# Mutations at the interface of a minibinder and a protein-glutamate methylesterase

## The starting design

The target is a protein-glutamate methylesterase from Pseudomonadota, possibly a single domain of it, and the binder is an 86-residue minibinder. All structures are models, and computation, rather than measurement, decides whether a mutation helps, harms or maintains binding.

Target sequence: MTVVEANDGMEVKKGHAYLAPGNFHLAIRRRGHAYICRVTHTEKVNRHRPSVDVLFDSMVKEVGKHATGVILTGMGADGAPGLLRMREAGSHTIGQDEASSVVYGMPRAARELGAVEFELPLCKVASKMLRLSSKPKP

Starting binder sequence: QDPLDELFKKHGRAYLLKNPLDDELIAFAGDNGDEGDDELRAAAARAAAESDETVEEAAERLRRKRRENQVEFMRLVIEEYEKLQQ

The two are predicted to dock like this:
Amino acid sequence: MTVVEANDGMEVKKGHAYLAPGNFHLAIRRRGHAYICRVTHTEKVNRHRPSVDVLFDSMVKEVGKHATGVILTGMGADGAPGLLRMREAGSHTIGQDEASSVVYGMPRAARELGAVEFELPLCKVASKMLRLSSKPKP
Amino acid sequence: QDPLDELFKKHGRAYLLKNPLDDELIAFAGDNGDEGDDELRAAAARAAAESDETVEEAAERLRRKRRENQVEFMRLVIEEYEKLQQ
Repeated sequence: MTVVEANDGMEVKKGHAYLAPGNFHLAIRRRGHAYICRVTHTEKVNRHRPSVDVLFDSMVKEVGKHATGVILTGMGADGAPGLLRMREAGSHTIGQDEASSVVYGMPRAARELGAVEFELPLCKVASKMLRLSSKPKP
Repeated sequence: QDPLDELFKKHGRAYLLKNPLDDELIAFAGDNGDEGDDELRAAAARAAAESDETVEEAAERLRRKRRENQVEFMRLVIEEYEKLQQ
């Protein structure tokens, strides 16, 4: 599995994770039968750049229901509304629980909005999200 | 030992993954501790009042802990992926 900093125009490849560069927004865009990363320097959203809501809203727009959103420990509330919109679009949603959170800000905000389908400790999130977005394994 | 830590020093607030098993997309939100803001300073001041740390020391510890959460999570994702590939 490969983990990289996203650049604008990168194709989203199987088994790759793409991290938003600091001070830039990350979004996904459909290009034919593939998805590409969009990395932009537009204005801050929710006082953040990257803003989580920018990424999550792009998932709603470009992917629809065949996606999973995950909100982990963090300060503030950025991402909570976008995660709700992902859930409303039919995506699965996971929030890190309070006991495992360093800062129970963003996941608490998401839970209070009703955006979190599964609330889990950090150590269980990875297995859950891979099983939700793939065919169950015995 | 530190390639993920180096990535998450600058990144990790928002990221995405294409699931290797079914091509579905997973989007993530976290806090890498890289952004300085009033909320971090307030949390650091409260932590410093309960310890021998200065406000700056508490802020650095909180930034590192939040980054470590993201690094730990990504390591768990990699481990789970490798188990599923067997």

Two binder strands pair with strands of the target through backbone hydrogen bonds. The first, around positions 14 to 18, runs along target H16 to A20. The second, around positions 25 to 29, follows target T68 to L72 and presents side chains to target V52, L55, F56 and M59. The binder's first helix rests against target V3 and L19, and its second reaches target M75. Its third helix sets F73 among target L72, L122, V125, A126 and M129. Binder R13 adds a salt bridge to target D78.

## The flanking helices and loops

Round 1 changes L to I at position 7 and E to D at position 39, and the pair is predicted to be tolerated. Binder I7 gives up the leucine's contact with target V3 and only grazes L19. The shorter acid at position 39 still reaches target M75. Both mutations conserve side-chain chemistry, which may explain the neutral result. The starting design remains the best design so far.

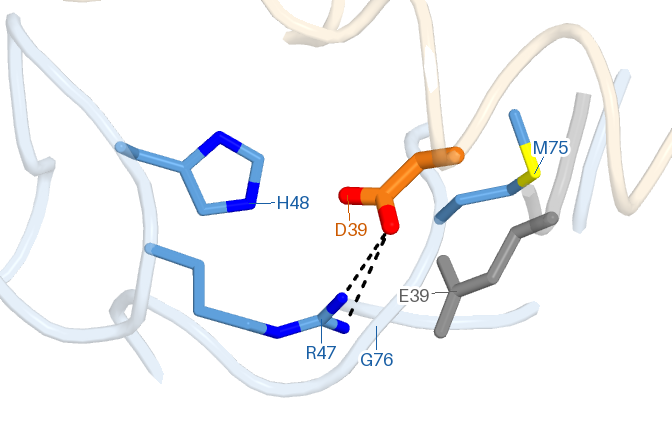
E to D at position 39 near target R47, H48, M75 and G76, with the old side chain gray, the new one orange and target residues blue. The close-ups each come from a single predicted structure, whose polar contacts are dashed; the description keeps to bonds found in a majority of the models.

Round 2 introduces N to F at position 19 and D to R at position 22, leaving predicted binding about the same. Binder F19 trades a hydrogen bond to target S133 for nonpolar contact with M1 and L130. Binder R22 loses the aspartate's contacts with target S133 and S134. New hydrophobic packing may offset the lost polar bonds, and neither mutation is kept.

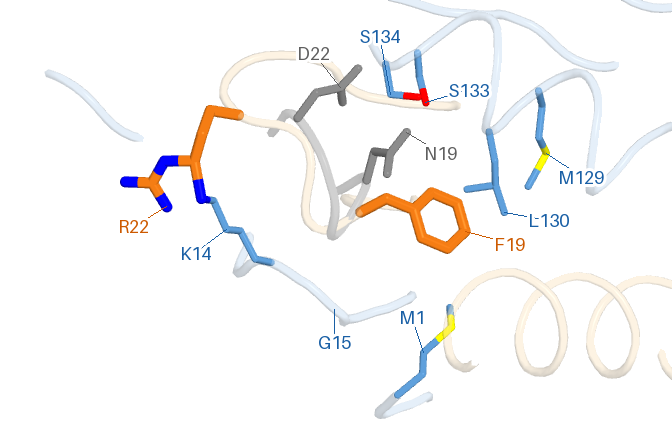
N to F at position 19 and D to R at position 22, with target M1, K14, L130, S133 and S134.

Round 3 combines R to N at position 13, K to Q at position 18 and L to Q at position 40. The set is predicted to be tolerated and is not carried forward. Short, neutral binder N13 loses the salt bridge to target D78 and the hydrogen bonds to H48 and P50, which suggests these are dispensable in this combination. Binder Q18 stays against target V12, K13 and K14, while binder Q40 gains contact with target M75.

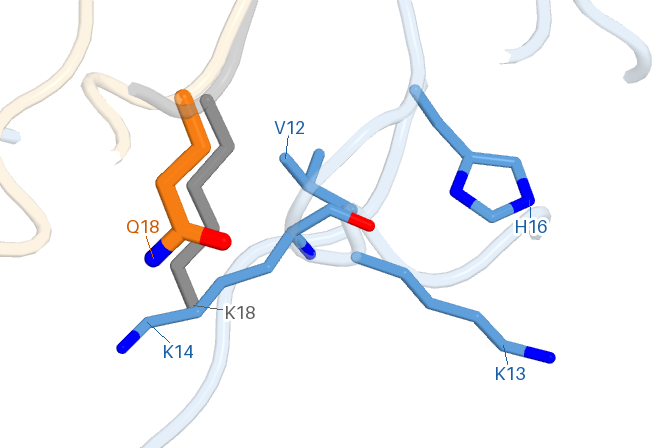
K to Q at position 18, beside target V12, K13, K14 and H16.

## The paired strands and the third helix

In round 4, Y to V at position 15, L to N at position 25 and A to W at position 29 leave the score essentially unchanged. Binder V15 still meets target L19. However, polar N25 loses the leucine's contacts with target I28, Y35 and M59, and bulky W29 loses the backbone bonds to target V70 and L72. A new salt bridge from binder D38 to target R47 appears, but the contacts do not readily explain why these losses cost so little. The set is dropped.

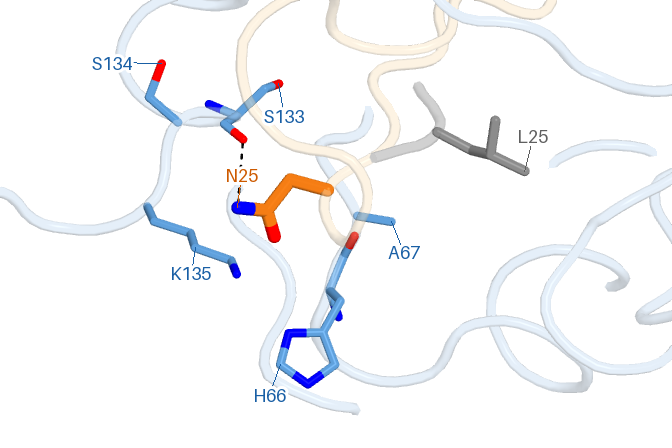
L to N at position 25 near target H66, A67 and S133, with the old binder superposed on the new pose.

Round 5 makes M to L at position 74 and Y to F at position 81, with no appreciable effect on predicted binding. Binder L74 largely withdraws from target V3. Binder F81, lacking the hydroxyl, keeps target M1 and adds G15 and L130. The two small shifts may cancel, and the starting design stands.

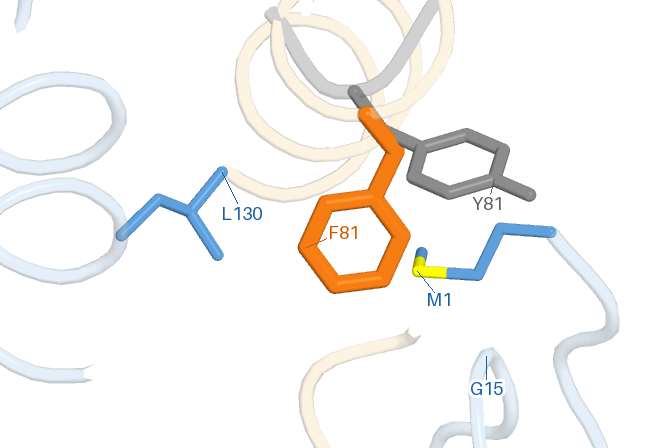
Y to F at position 81, with target M1, G15 and L130.

Round 6 pairs Y to F at position 15 with I to R at position 78. Both together are predicted to be tolerated, and neither is retained. Binder F15 lies against target L19, as tyrosine and valine do, so that contact seems to need only a nonpolar surface. Binder R78 maintains contact with target M1, plausibly through the aliphatic part of its side chain.

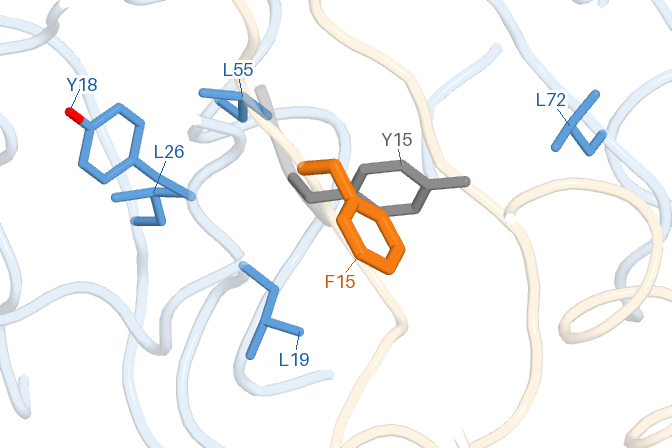
Y to F at position 15, among target Y18, L19, L26 and L55.

Round 7 brings A to K at position 14, E to D at position 35 and F to W at position 73. The combination is predicted to be damaging and is discarded. Binder K14 keeps its backbone bond to target A20 but leaves L55 for P50 and V52. Neighboring binder R13 loses its salt bridge to target D78 and its bond to P50. Binder W73 keeps the phenylalanine's partners, and binder D35 only brushes target H48. A long, charged residue may fit poorly at position 14, although its effect is not isolated.

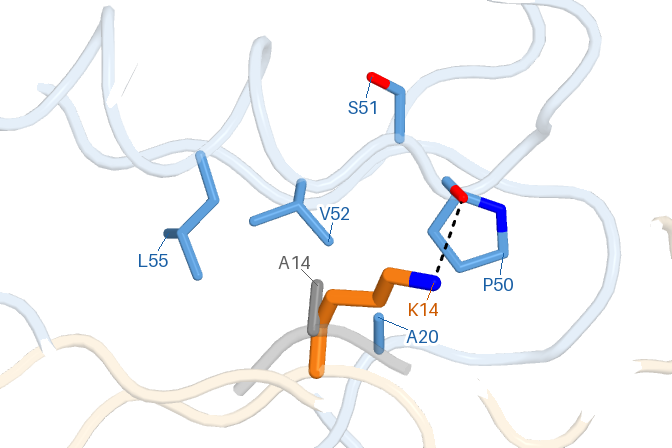
A to K at position 14, with target A20, P50, V52 and L55.

Round 8 tests E to D at position 39 with L to D at position 76, and predicted binding holds steady. Binder D39 again contacts target M75. Position 76 makes only marginal contact with target L122, C123 and A126 as either residue, so the new charge probably lies at the rim of the interface. The pair is not adopted.

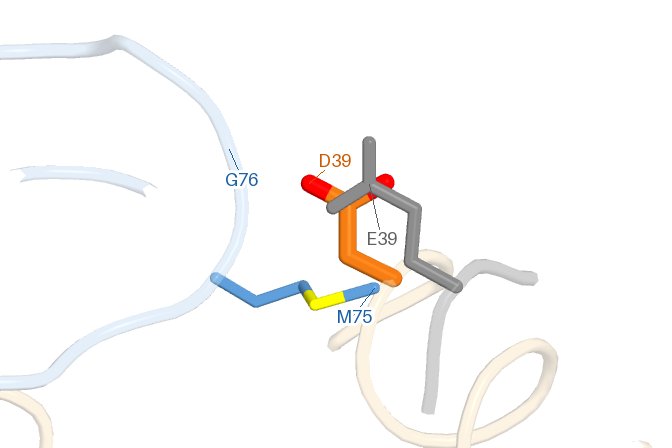
E to D at position 39, beside target M75 and G76.

Round 9 applies A to G at position 14, E to M at position 80 and L to R at position 84. These are predicted to be tolerated, so the best design so far is unchanged. Binder G14 preserves the backbone bond to target A20 but has no side chain to offer L55. Binder M80 adds target A126 to its contacts with S127 and L130, while binder R84 loses target L130. Gains and losses appear to balance.

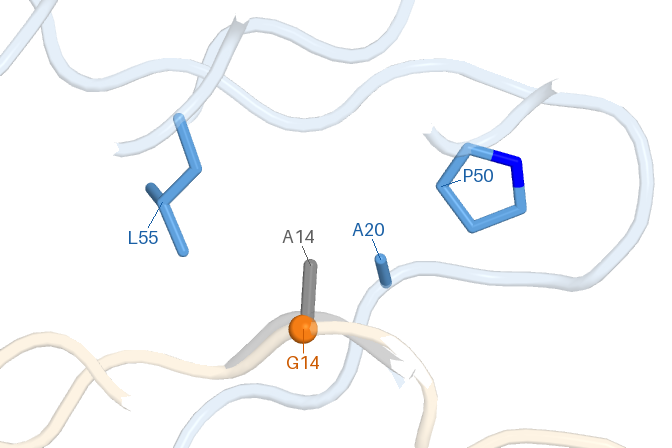
A to G at position 14, near target A20, P50 and L55.

In round 10, A to I at position 27 and D to A at position 31 neither strengthen nor weaken predicted binding, and are set aside. Binder I27 retains the backbone bonds to target T68 and V70 and the contacts with L55, F56 and M59, suggesting room for a branched side chain. Binder A31 loses the hydrogen bonds to target T73 and M75.

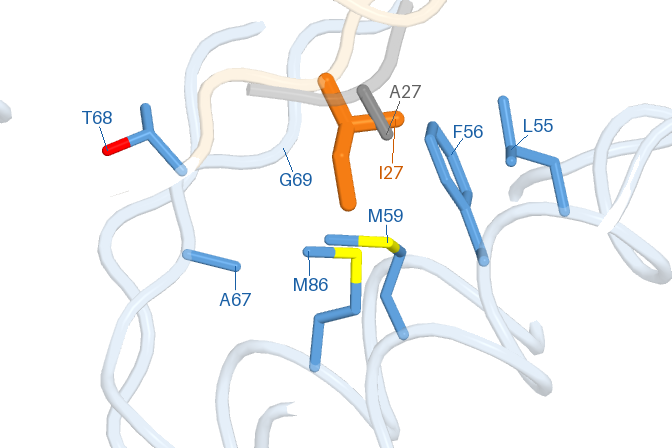
A to I at position 27, with target L55, F56, M59, T68 and M86.

Round 11 changes A to Y at position 29, N to R at position 69 and L to V at position 84. The variant is level by the score and is not kept. Binder Y29 reaches target G74 and M106 but loses F56, I71 and the backbone bond to L72. Binder R69 exchanges target T73, L122 and a hydrogen bond to Q96 for contact with V102, and binder V84 shifts from target L130 to R131. As in round 4, an aromatic residue at position 29 accompanies reduced strand pairing.

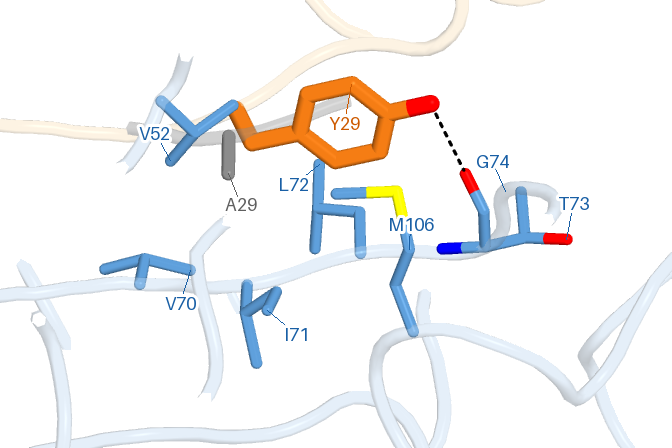
A to Y at position 29, among target V52, V70, L72, G74 and M106.

## The strands and their adjoining loops

Round 12 introduces H to S at position 11 and D to S at position 22. Predicted binding is stronger, and this becomes the best design so far. Binder S11 keeps contact with target L19 but loses the histidine's hydrogen bonds to E5, A20 and G22. Binder S22 bonds to the backbone of target S133, binder N19 bonds to target S134, and binder G12 pairs with target A20. That last bond also appears in neutral rounds, so it is unlikely to explain the gain alone. Small polar residues may let both loops settle better, but their contributions cannot be separated.

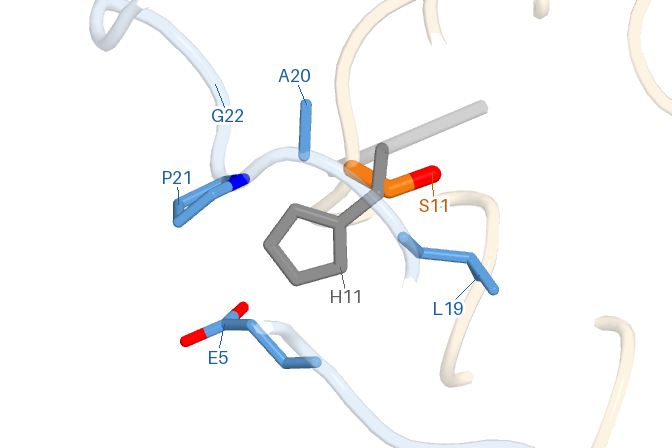
H to S at position 11, with target E5, L19, A20, P21 and G22.

Round 13 adds A to S at position 14, L to F at position 21 and G to E at position 30. The result is inferior by the score, and the round 12 design stays. Binder S14 keeps the alanine's contacts, and binder F21 remains peripheral. Binder E30 places an acid against hydrophobic target L72, while binder N69 loses target Q96 and L122. Crowding at position 30 is a plausible, unproven cause.

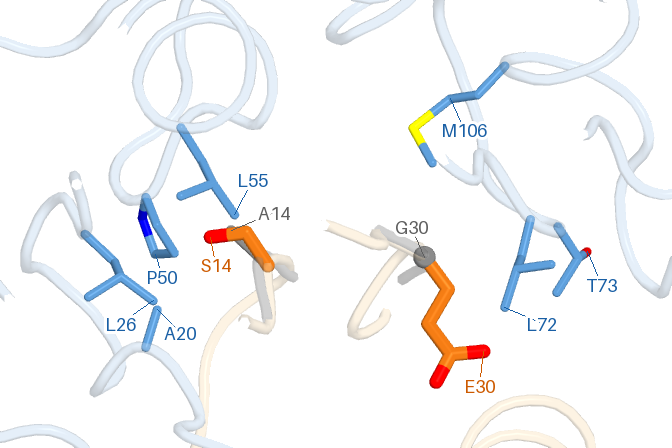
A to S at position 14 and G to E at position 30, near target A20, L55, L72, T73 and M106.

Round 14 makes K to P at position 18 and R to M at position 66. The pair is predicted to be advantageous and is carried forward. Binder P18 stays against target V12, K13 and K14, although the backbone bonds to G15 and H16 disappear; proline has no amide hydrogen to donate. Binder M66 contacts target M75 as well as V102. Removing a positive charge beside two target lysines may help, as may placing methionine on a nonpolar patch. Glutamine at position 18 brought no gain in round 3's combination, so charge removal may not suffice.

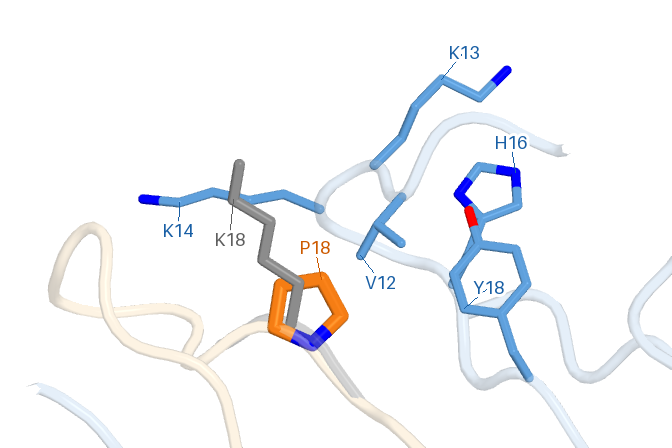
K to P at position 18, beside target V12, K13, K14, H16 and Y18.

Round 15 combines G to P at position 30, E to D at position 39 and Q to A at position 70. It is predicted to weaken binding and is not retained. Binder P30 presses against target L72, and the backbone bonds on either side, from binder A29 to target L72 and binder D31 to target T73, are lost. Binder D39 loses a hydrogen bond to target H48, and binder A70 makes no stable contact. Because D39 was tolerated in earlier combinations, distortion of the strand by proline is the likelier cause.

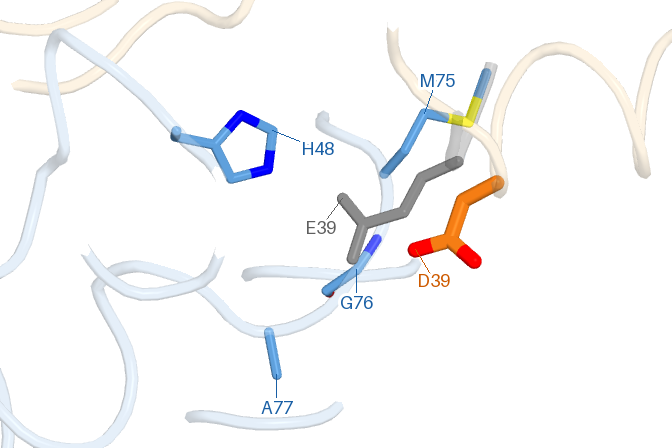
E to D at position 39, with target H48, M75, G76 and A77.

Round 16 changes Y to V at position 15, P to H at position 18 and A to T at position 27. These mutations are predicted to strengthen binding and are adopted. Binder V15 keeps target L19, and binder H18 restores the backbone bonds to target G15 and H16. Binder T27 keeps its strand pairing and target F56 and M59, exchanging L55 for M86. Binder D23 regains a salt bridge to target K14. Restored pairing and the strand preference of valine and threonine could both contribute.

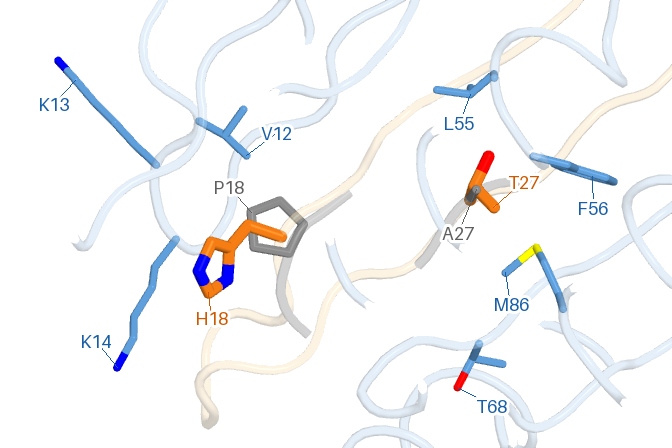
A to T at position 27 and P to H at position 18, with target V12, K13, K14, F56, T68 and M86.

## The interface as a whole

The round 16 design is the best overall. It is far superior to the start by the score, and its predicted interface is confident. It differs from the start at binder S11, V15, H18, S22, T27 and M66.

Final binder sequence: QDPLDELFKKSGRAVLLHNPLSDELITFAGDNGDEGDDELRAAAARAAAESDETVEEAAERLRRKMRENQVEFMRLVIEEYEKLQQ

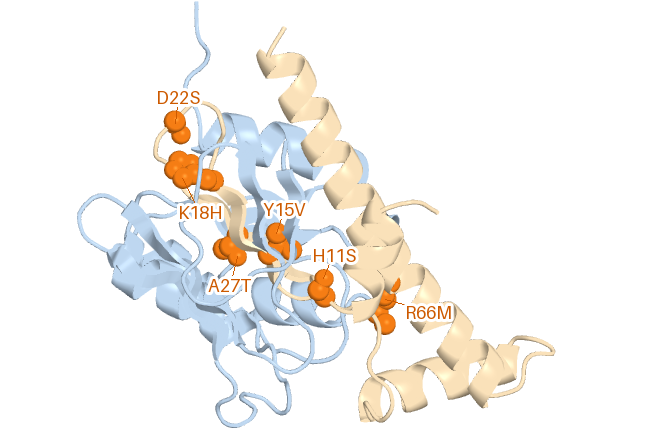
The final complex, with the target pale blue, the binder pale orange and side chains that differ from the start as orange spheres.

The predictions favor a binder that pairs its backbone with two target strands, around H16 to A20 and T68 to L72. On the binder's first strand, they favor a small residue at position 14, a nonpolar contact with target L19 at position 15, and a largely neutral residue able to form backbone bonds at position 18. On the second, the best design uses leucine at position 25, a compact branched residue at position 27 facing target F56, M59 and M86, alanine at position 29 and glycine at position 30.

Around the strands, the predictions favor serines at binder positions 11 and 22, and methionine at position 66 against target M75, V102 and V103. An aromatic residue at position 73 occupies the target's hydrophobic patch around L122 and M129 throughout, whereas binder positions 76, 78 and 84 accept charged residues. The changes to avoid are glutamate or proline at position 30 and, more tentatively, lysine at position 14. Each of these preferences is inferred from mutations made in combination.